# Designing a nanobody against a DUF2835 family protein

Sequence of the target, a DUF2835 family protein: MRDEESICRIIFQINLERQDMENYYAGRLTRFAGLSEDGRRVVLPASAFRPFVTESGVHGRFELVYQLTEKRIVSLRRLAPNSD

Starting nanobody, numbered sequentially along the chain: DVQLVESGGGLVQPGGSLRLSCAASGRPLSDYVNGWFRQAPGKAREFVVAIIDEDFTVDAVSLEGRFTISRDNAKNTVYLQINSLRPEDTAVYYCASIPSDSDFYSLDVDGMDYWGQGTLVTVSS

In silico complex, binder last:
């Protein structure tokens, strides 16, 4: 097996306003961009954030776990802000 | 699969503007996320801007909108417009691409699959 399909973790911030969510529901916005804590830009499908949508949009600090070679999402979860 | 060739680099004055081109062959650029990176002398290659689709671009926050990407699908060419050039913009500029069917995109050097050879931009100091 390849190096067990290296599992990587990236922590990033998302701030999507209500207008962005309206664009998502209308089908005009299909992807969201975030900024990782180490300065990288990450782009994920909007559908991945569905569990986190509120009336004010999607806000917070998120952890993405992914398979490096296959570029496949393993998990996405919201983290507590600066809880450590 | 796709071959990328950058052009348009050269010597420019501070405050000037420059447009770089990235001509693709082998596959249509519309099947890819396309981006520009740069590498200043003695520094790591860094992300500048990418076009995810016709209405969605993502740029490096630190560059504050001086860099604009566009794509002409009929010419299979992606462009980088650089405005208000500064000496710190001196770098080799690279065109890069990822197939658009990935679950997510990490817009960094390790996240890109295809690269051009680069074109040098020198801004006089």

Every structure and effect described here is a computed prediction, and none rests on a binding measurement.

## CDR3 and CDR2 beside the target's strands

Problem: What does G111S do in the binder's CDR3?

Solution: Predicted affinity is essentially unchanged. Glycine only grazes target K71, and serine only grazes target L68 and K71. Small packing changes elsewhere bring no net benefit, so the starting design remains the running best.

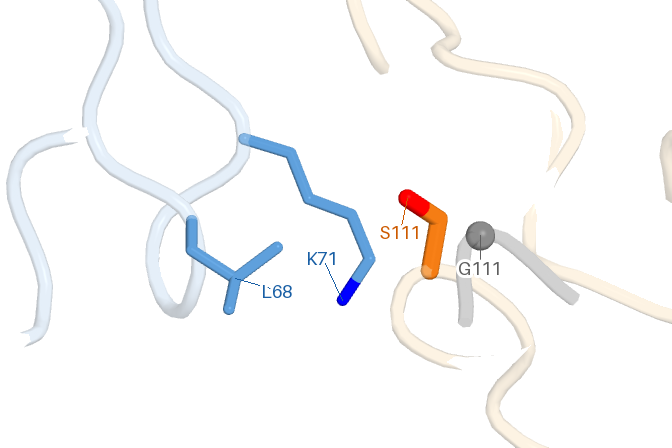
G111S near target L68 and K71, with the old side chain gray, the new one orange and target residues blue. Only one of the repeated predictions is pictured each time, with dashes for its possible hydrogen bonds; the description keeps to bonds found in a majority of the models.

Problem: How does D59Y, in CDR2, fare?

Solution: The variant scores level with the running best and is set aside. Aspartate and tyrosine both hydrogen-bond to target R41 through their own backbone, which probably explains why the swap matters so little.

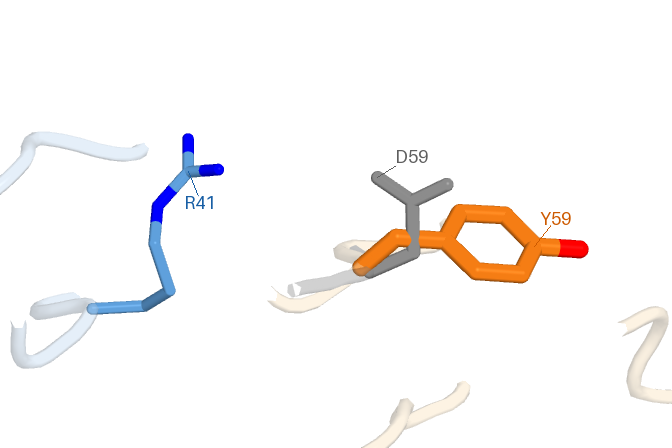
D59Y beside target R41.

Problem: What follows when F56D replaces a CDR2 ring with a carboxylate?

Solution: Predicted affinity falls. Binder F56 rests against target R31, while aspartate makes no lasting contact. An acid might seem a natural partner for arginine, but this spot appears to favor a broad nonpolar surface for the arginine to lie against.

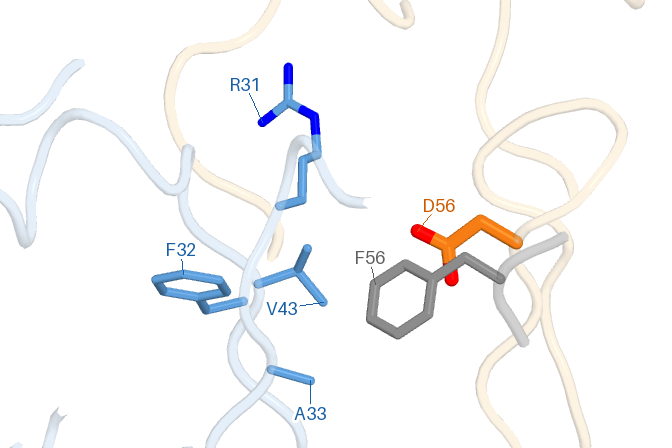
F56D with target R31, F32, A33 and V43.

## CDR3 positions 103 and 105

Problem: Does Y105Q change predicted binding?

Solution: Not appreciably, and tyrosine stays. Glutamine gives up the ring's packing against target V43 but keeps the backbone-to-backbone hydrogen bond with that residue. The ring itself seems dispensable.

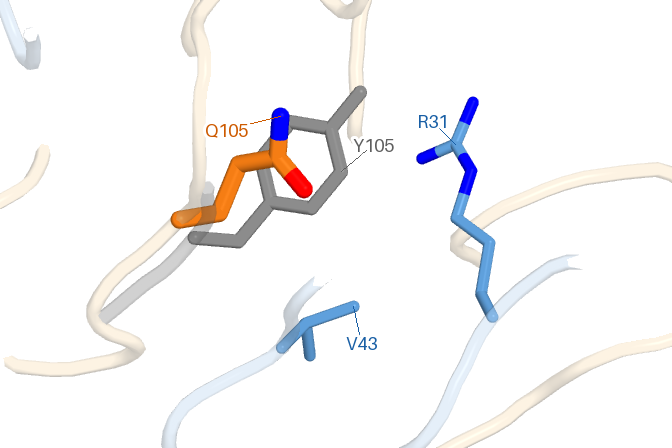
Y105Q with target R31 and V43.

Problem: What is the effect of D103Y, which trades a small acid for a large aromatic?

Solution: The variant underperforms in silico. Binder D103 lies against target R72 and I73 and hydrogen-bonds to the I73 backbone. Tyrosine contacts target P45 and I73 and makes a backbone hydrogen bond to target R31, but the bond to I73 is gone. The new contacts apparently do not make up for it.

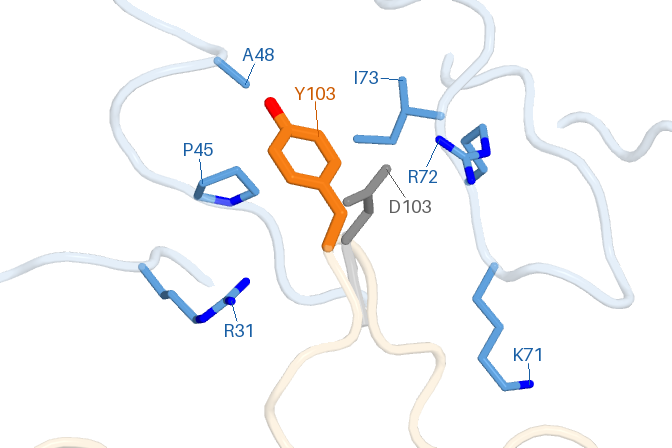
D103Y among target R31, P45, R72 and I73.

Problem: What happens when Y105G removes the side chain altogether?

Solution: The result is a predicted loss. The backbone bond to target V43 survives and the packing on V43 disappears, just as with glutamine, so contacts alone do not explain the difference. Glycine's flexibility may make the loop's bound shape costlier to hold.

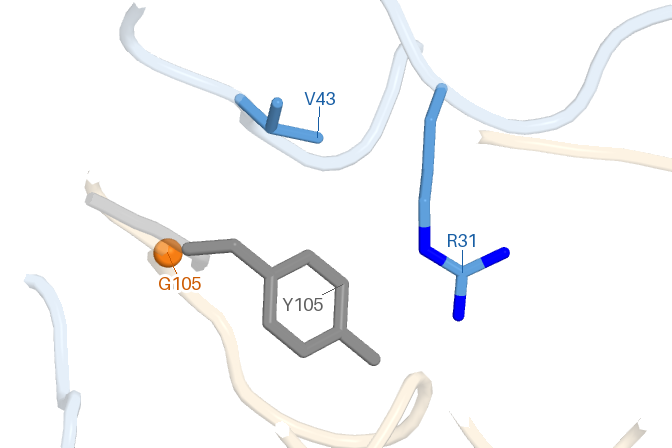
Y105G with target R31 and V43.

Problem: How does D103E, which lengthens the acid by a methylene, compare?

Solution: It brings a predicted gain and becomes the running best, so later variants build on E103. Glutamate keeps the hydrogen bond to the target's I73 backbone, though in this model it lacks aspartate's packing on R72 and I73. Elsewhere, binder F56 picks up target A33 and binder D110 picks up target L68. The longer side chain may reach its partner while letting the loop settle more comfortably.

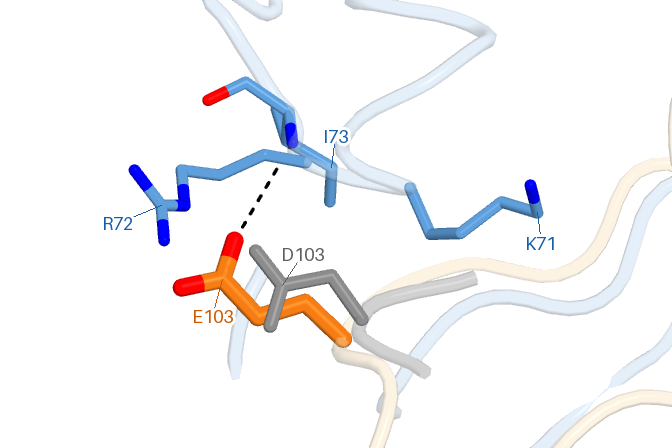
D103E beside target K71, R72 and I73.

Problem: What does E103V do at the same position?

Solution: Predicted affinity falls steeply. Glutamate bonds to the backbone of target I73, whereas the valine variant cannot be placed reliably on the target, so its contacts are unknown. Valine's side chain cannot accept a hydrogen bond, and together with the tyrosine result this suggests that a carboxylate suits this site.

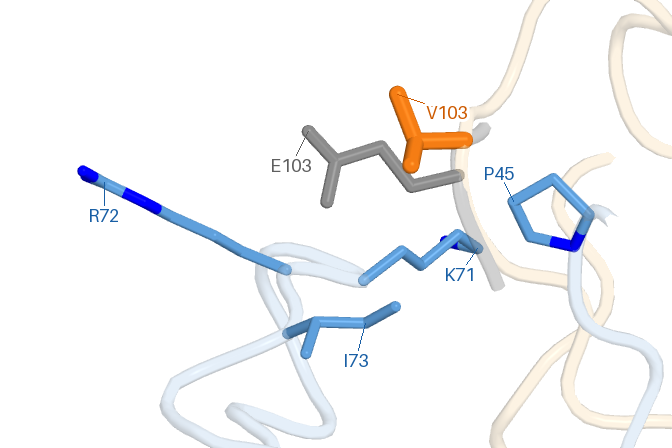
E103V with target P45, K71, R72 and I73.

## Side chains facing target V43, K71 and R41

Problem: How does I52N, a polar edit in CDR2, perform?

Solution: It scores below the running best. Isoleucine sits against target V43, while asparagine only brushes target R31. Binder L107 also loses its packing on V43, among other shifts, and binder E54 gains a hydrogen bond to target T30. The amide probably disturbs a small hydrophobic cluster around the target's valine.

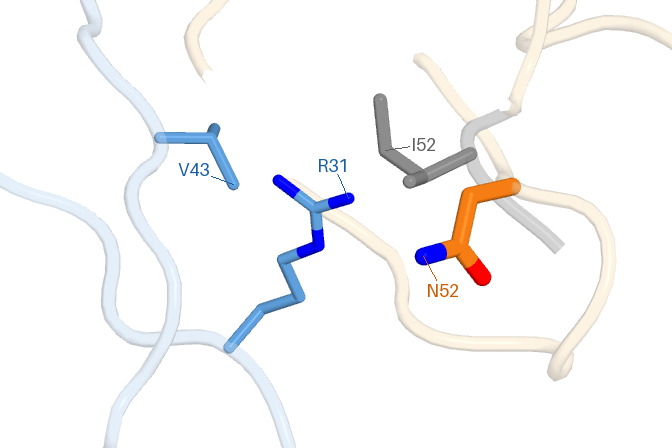
I52N with target R31 and V43.

Problem: What comes of shortening a CDR3 side chain with I98V?

Solution: Predicted binding holds steady, and the edit is not kept. Both residues pack against target K71, so isoleucine's extra carbon seems to add little.

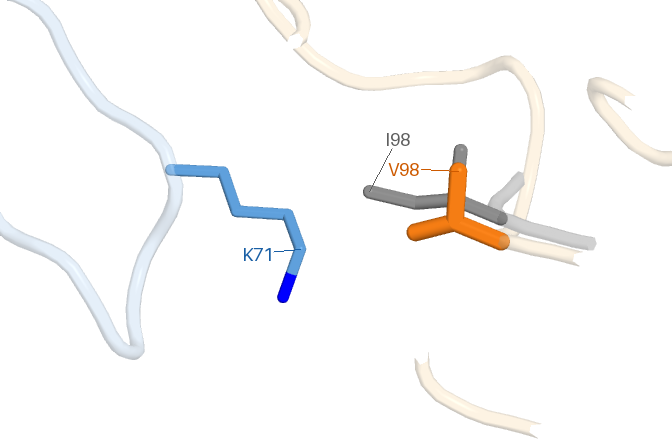
I98V beside target K71.

Problem: How does the design respond to L107G in CDR3?

Solution: It suffers a large predicted loss. Leucine pairs its backbone with that of target R41 and packs against target R41 and V43. Glycine holds no stable contact, and the binder shifts: its F47, I52 and F56 lose their packing on target R41, V43 and F32, respectively. A new salt bridge from binder D59 to target R41 does not compensate. Leucine appears to anchor the wider interface.

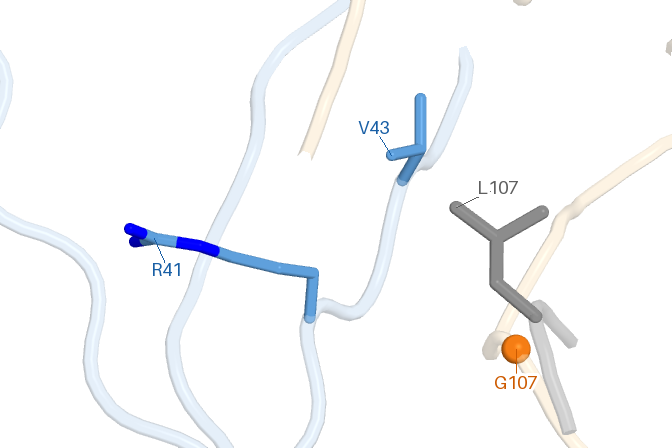
L107G with target R41 and V43.

Problem: What about L107N, with a polar side chain of roughly leucine's size?

Solution: This edit is predicted to diminish binding sharply. Where leucine holds target R41 and V43, the asparagine variant yields no dependable binding arrangement. Taken with glycine, this suggests that the position needs both bulk and nonpolar character.

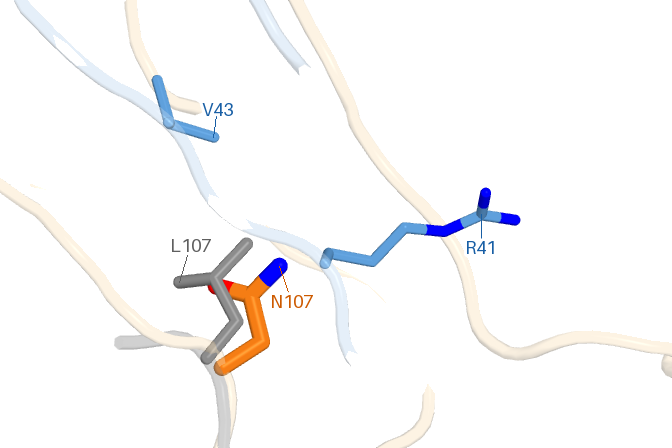
L107N with target R41 and V43.

## Around target R31 and the R40–P45 strand

Problem: What does F56G do in CDR2?

Solution: The variant scores far below the running best, in which the ring covers target R31, F32 and A33. Glycine keeps none of this, and binder F104 loses its packing on target V42, although binder D53 gains a hydrogen bond to target T30. As with aspartate, the missing ring is the likely cause.

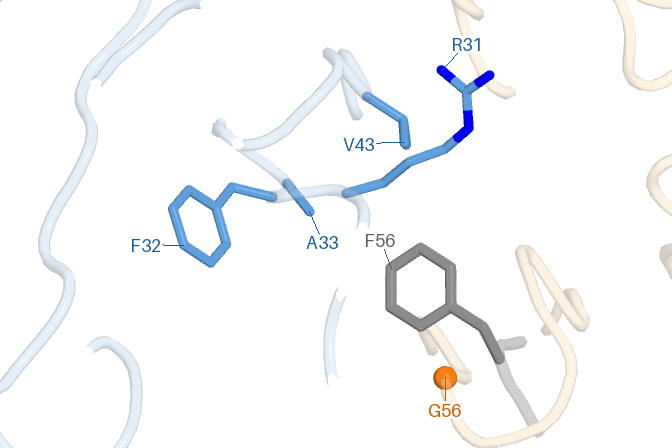
F56G with target R31, F32, A33 and V43.

Problem: How does the branched side chain of Y105I fare?

Solution: It ties in silico, so tyrosine is retained. Isoleucine drops the ring's contacts with target R31 and V43 but preserves the backbone bond to V43. Alongside glutamine and glycine, this suggests that position 105 works mainly through its backbone, provided a side chain is there to restrain it.

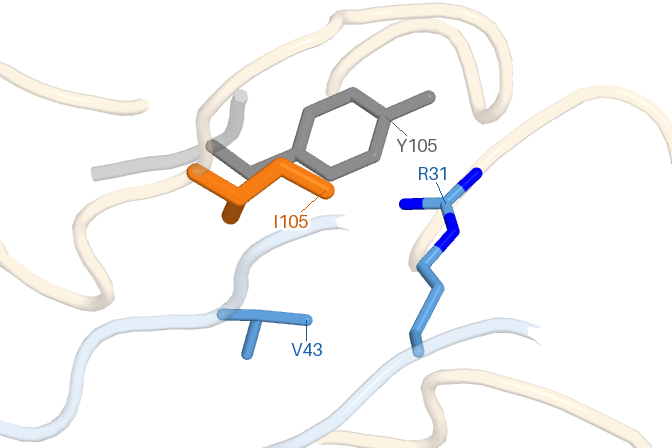
Y105I with target R31 and V43.

Problem: What is the effect of I52L, a swap between isomers?

Solution: Predicted affinity drops. Leucine keeps isoleucine's contact with target V43 and adds target R31, while binder D110 loses target L68. The local contacts do not account for the result. Since asparagine also underperforms, isoleucine's particular shape may matter as well as its hydrophobicity.

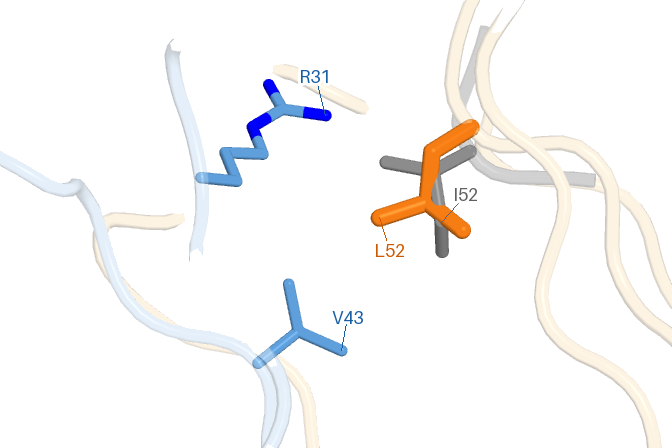
I52L with target R31 and V43.

Problem: What happens when S106I makes a small polar CDR3 residue larger and nonpolar?

Solution: The variant outperforms the running best by a wide margin in silico and takes its place. Serine merely skims target R41, V42 and Y66, whereas isoleucine packs against target I10, R40 and Y66. Binder I52 and F104 gain packing on target R31 and R72, respectively, while some other contacts lapse, including binder S102 with target K71. Isoleucine probably buries a largely hydrophobic patch that serine leaves uncovered.

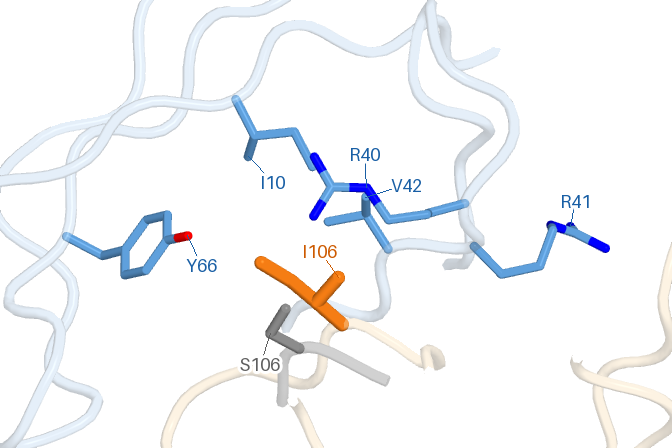
S106I among target I10, R40, R41, V42 and Y66.

## The whole interface

The best design overall carries D103E and S106I. Its predicted binding is far better than that of the start, and its interface is modelled with confidence.

Final nanobody sequence: DVQLVESGGGLVQPGGSLRLSCAASGRPLSDYVNGWFRQAPGKAREFVVAIIDEDFTVDAVSLEGRFTISRDNAKNTVYLQINSLRPEDTAVYYCASIPSDSEFYILDVDGMDYWGQGTLVTVSS

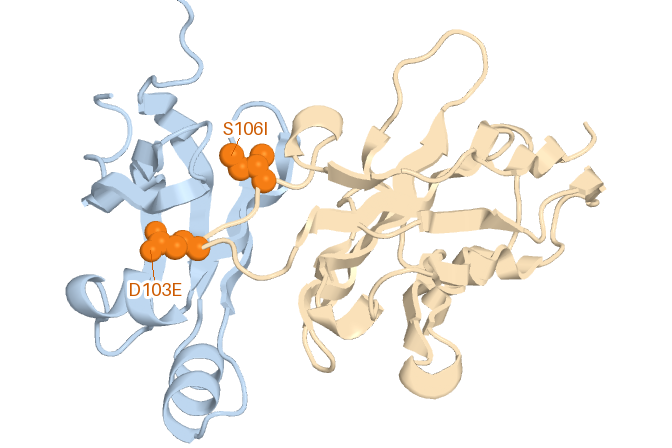
The final complex, with the target pale blue, the binder pale orange and the side chains from D103E and S106I as orange spheres.

The predictions favor a binder that lays CDR3 residues 103 to 108 along the target's strands. Position 103 does best with glutamate, which bonds to the backbone of target I73. Position 106 favors a nonpolar side chain, here isoleucine, against target I10, R40 and Y66, and position 107 favors leucine over target R41 and V43. The backbones of binder residues 105 and 107 pair with target V43 and R41. Binder F104 nestles among target L44, L64, Y66 and I73, and binder D108 forms a salt bridge with target R40, though no edit tests either.

In CDR2, the predictions favor the ring of F56 against target R31 and F32, and isoleucine at 52. Binder positions 59, 98 and 111 tolerate the edits tried, and 105 accepts glutamine or isoleucine. The choices predicted to weaken binding, and so best avoided, are glycine at 56, 105 or 107, aspartate at 56, asparagine at 52 or 107, leucine at 52, and tyrosine or valine in place of the acid at 103.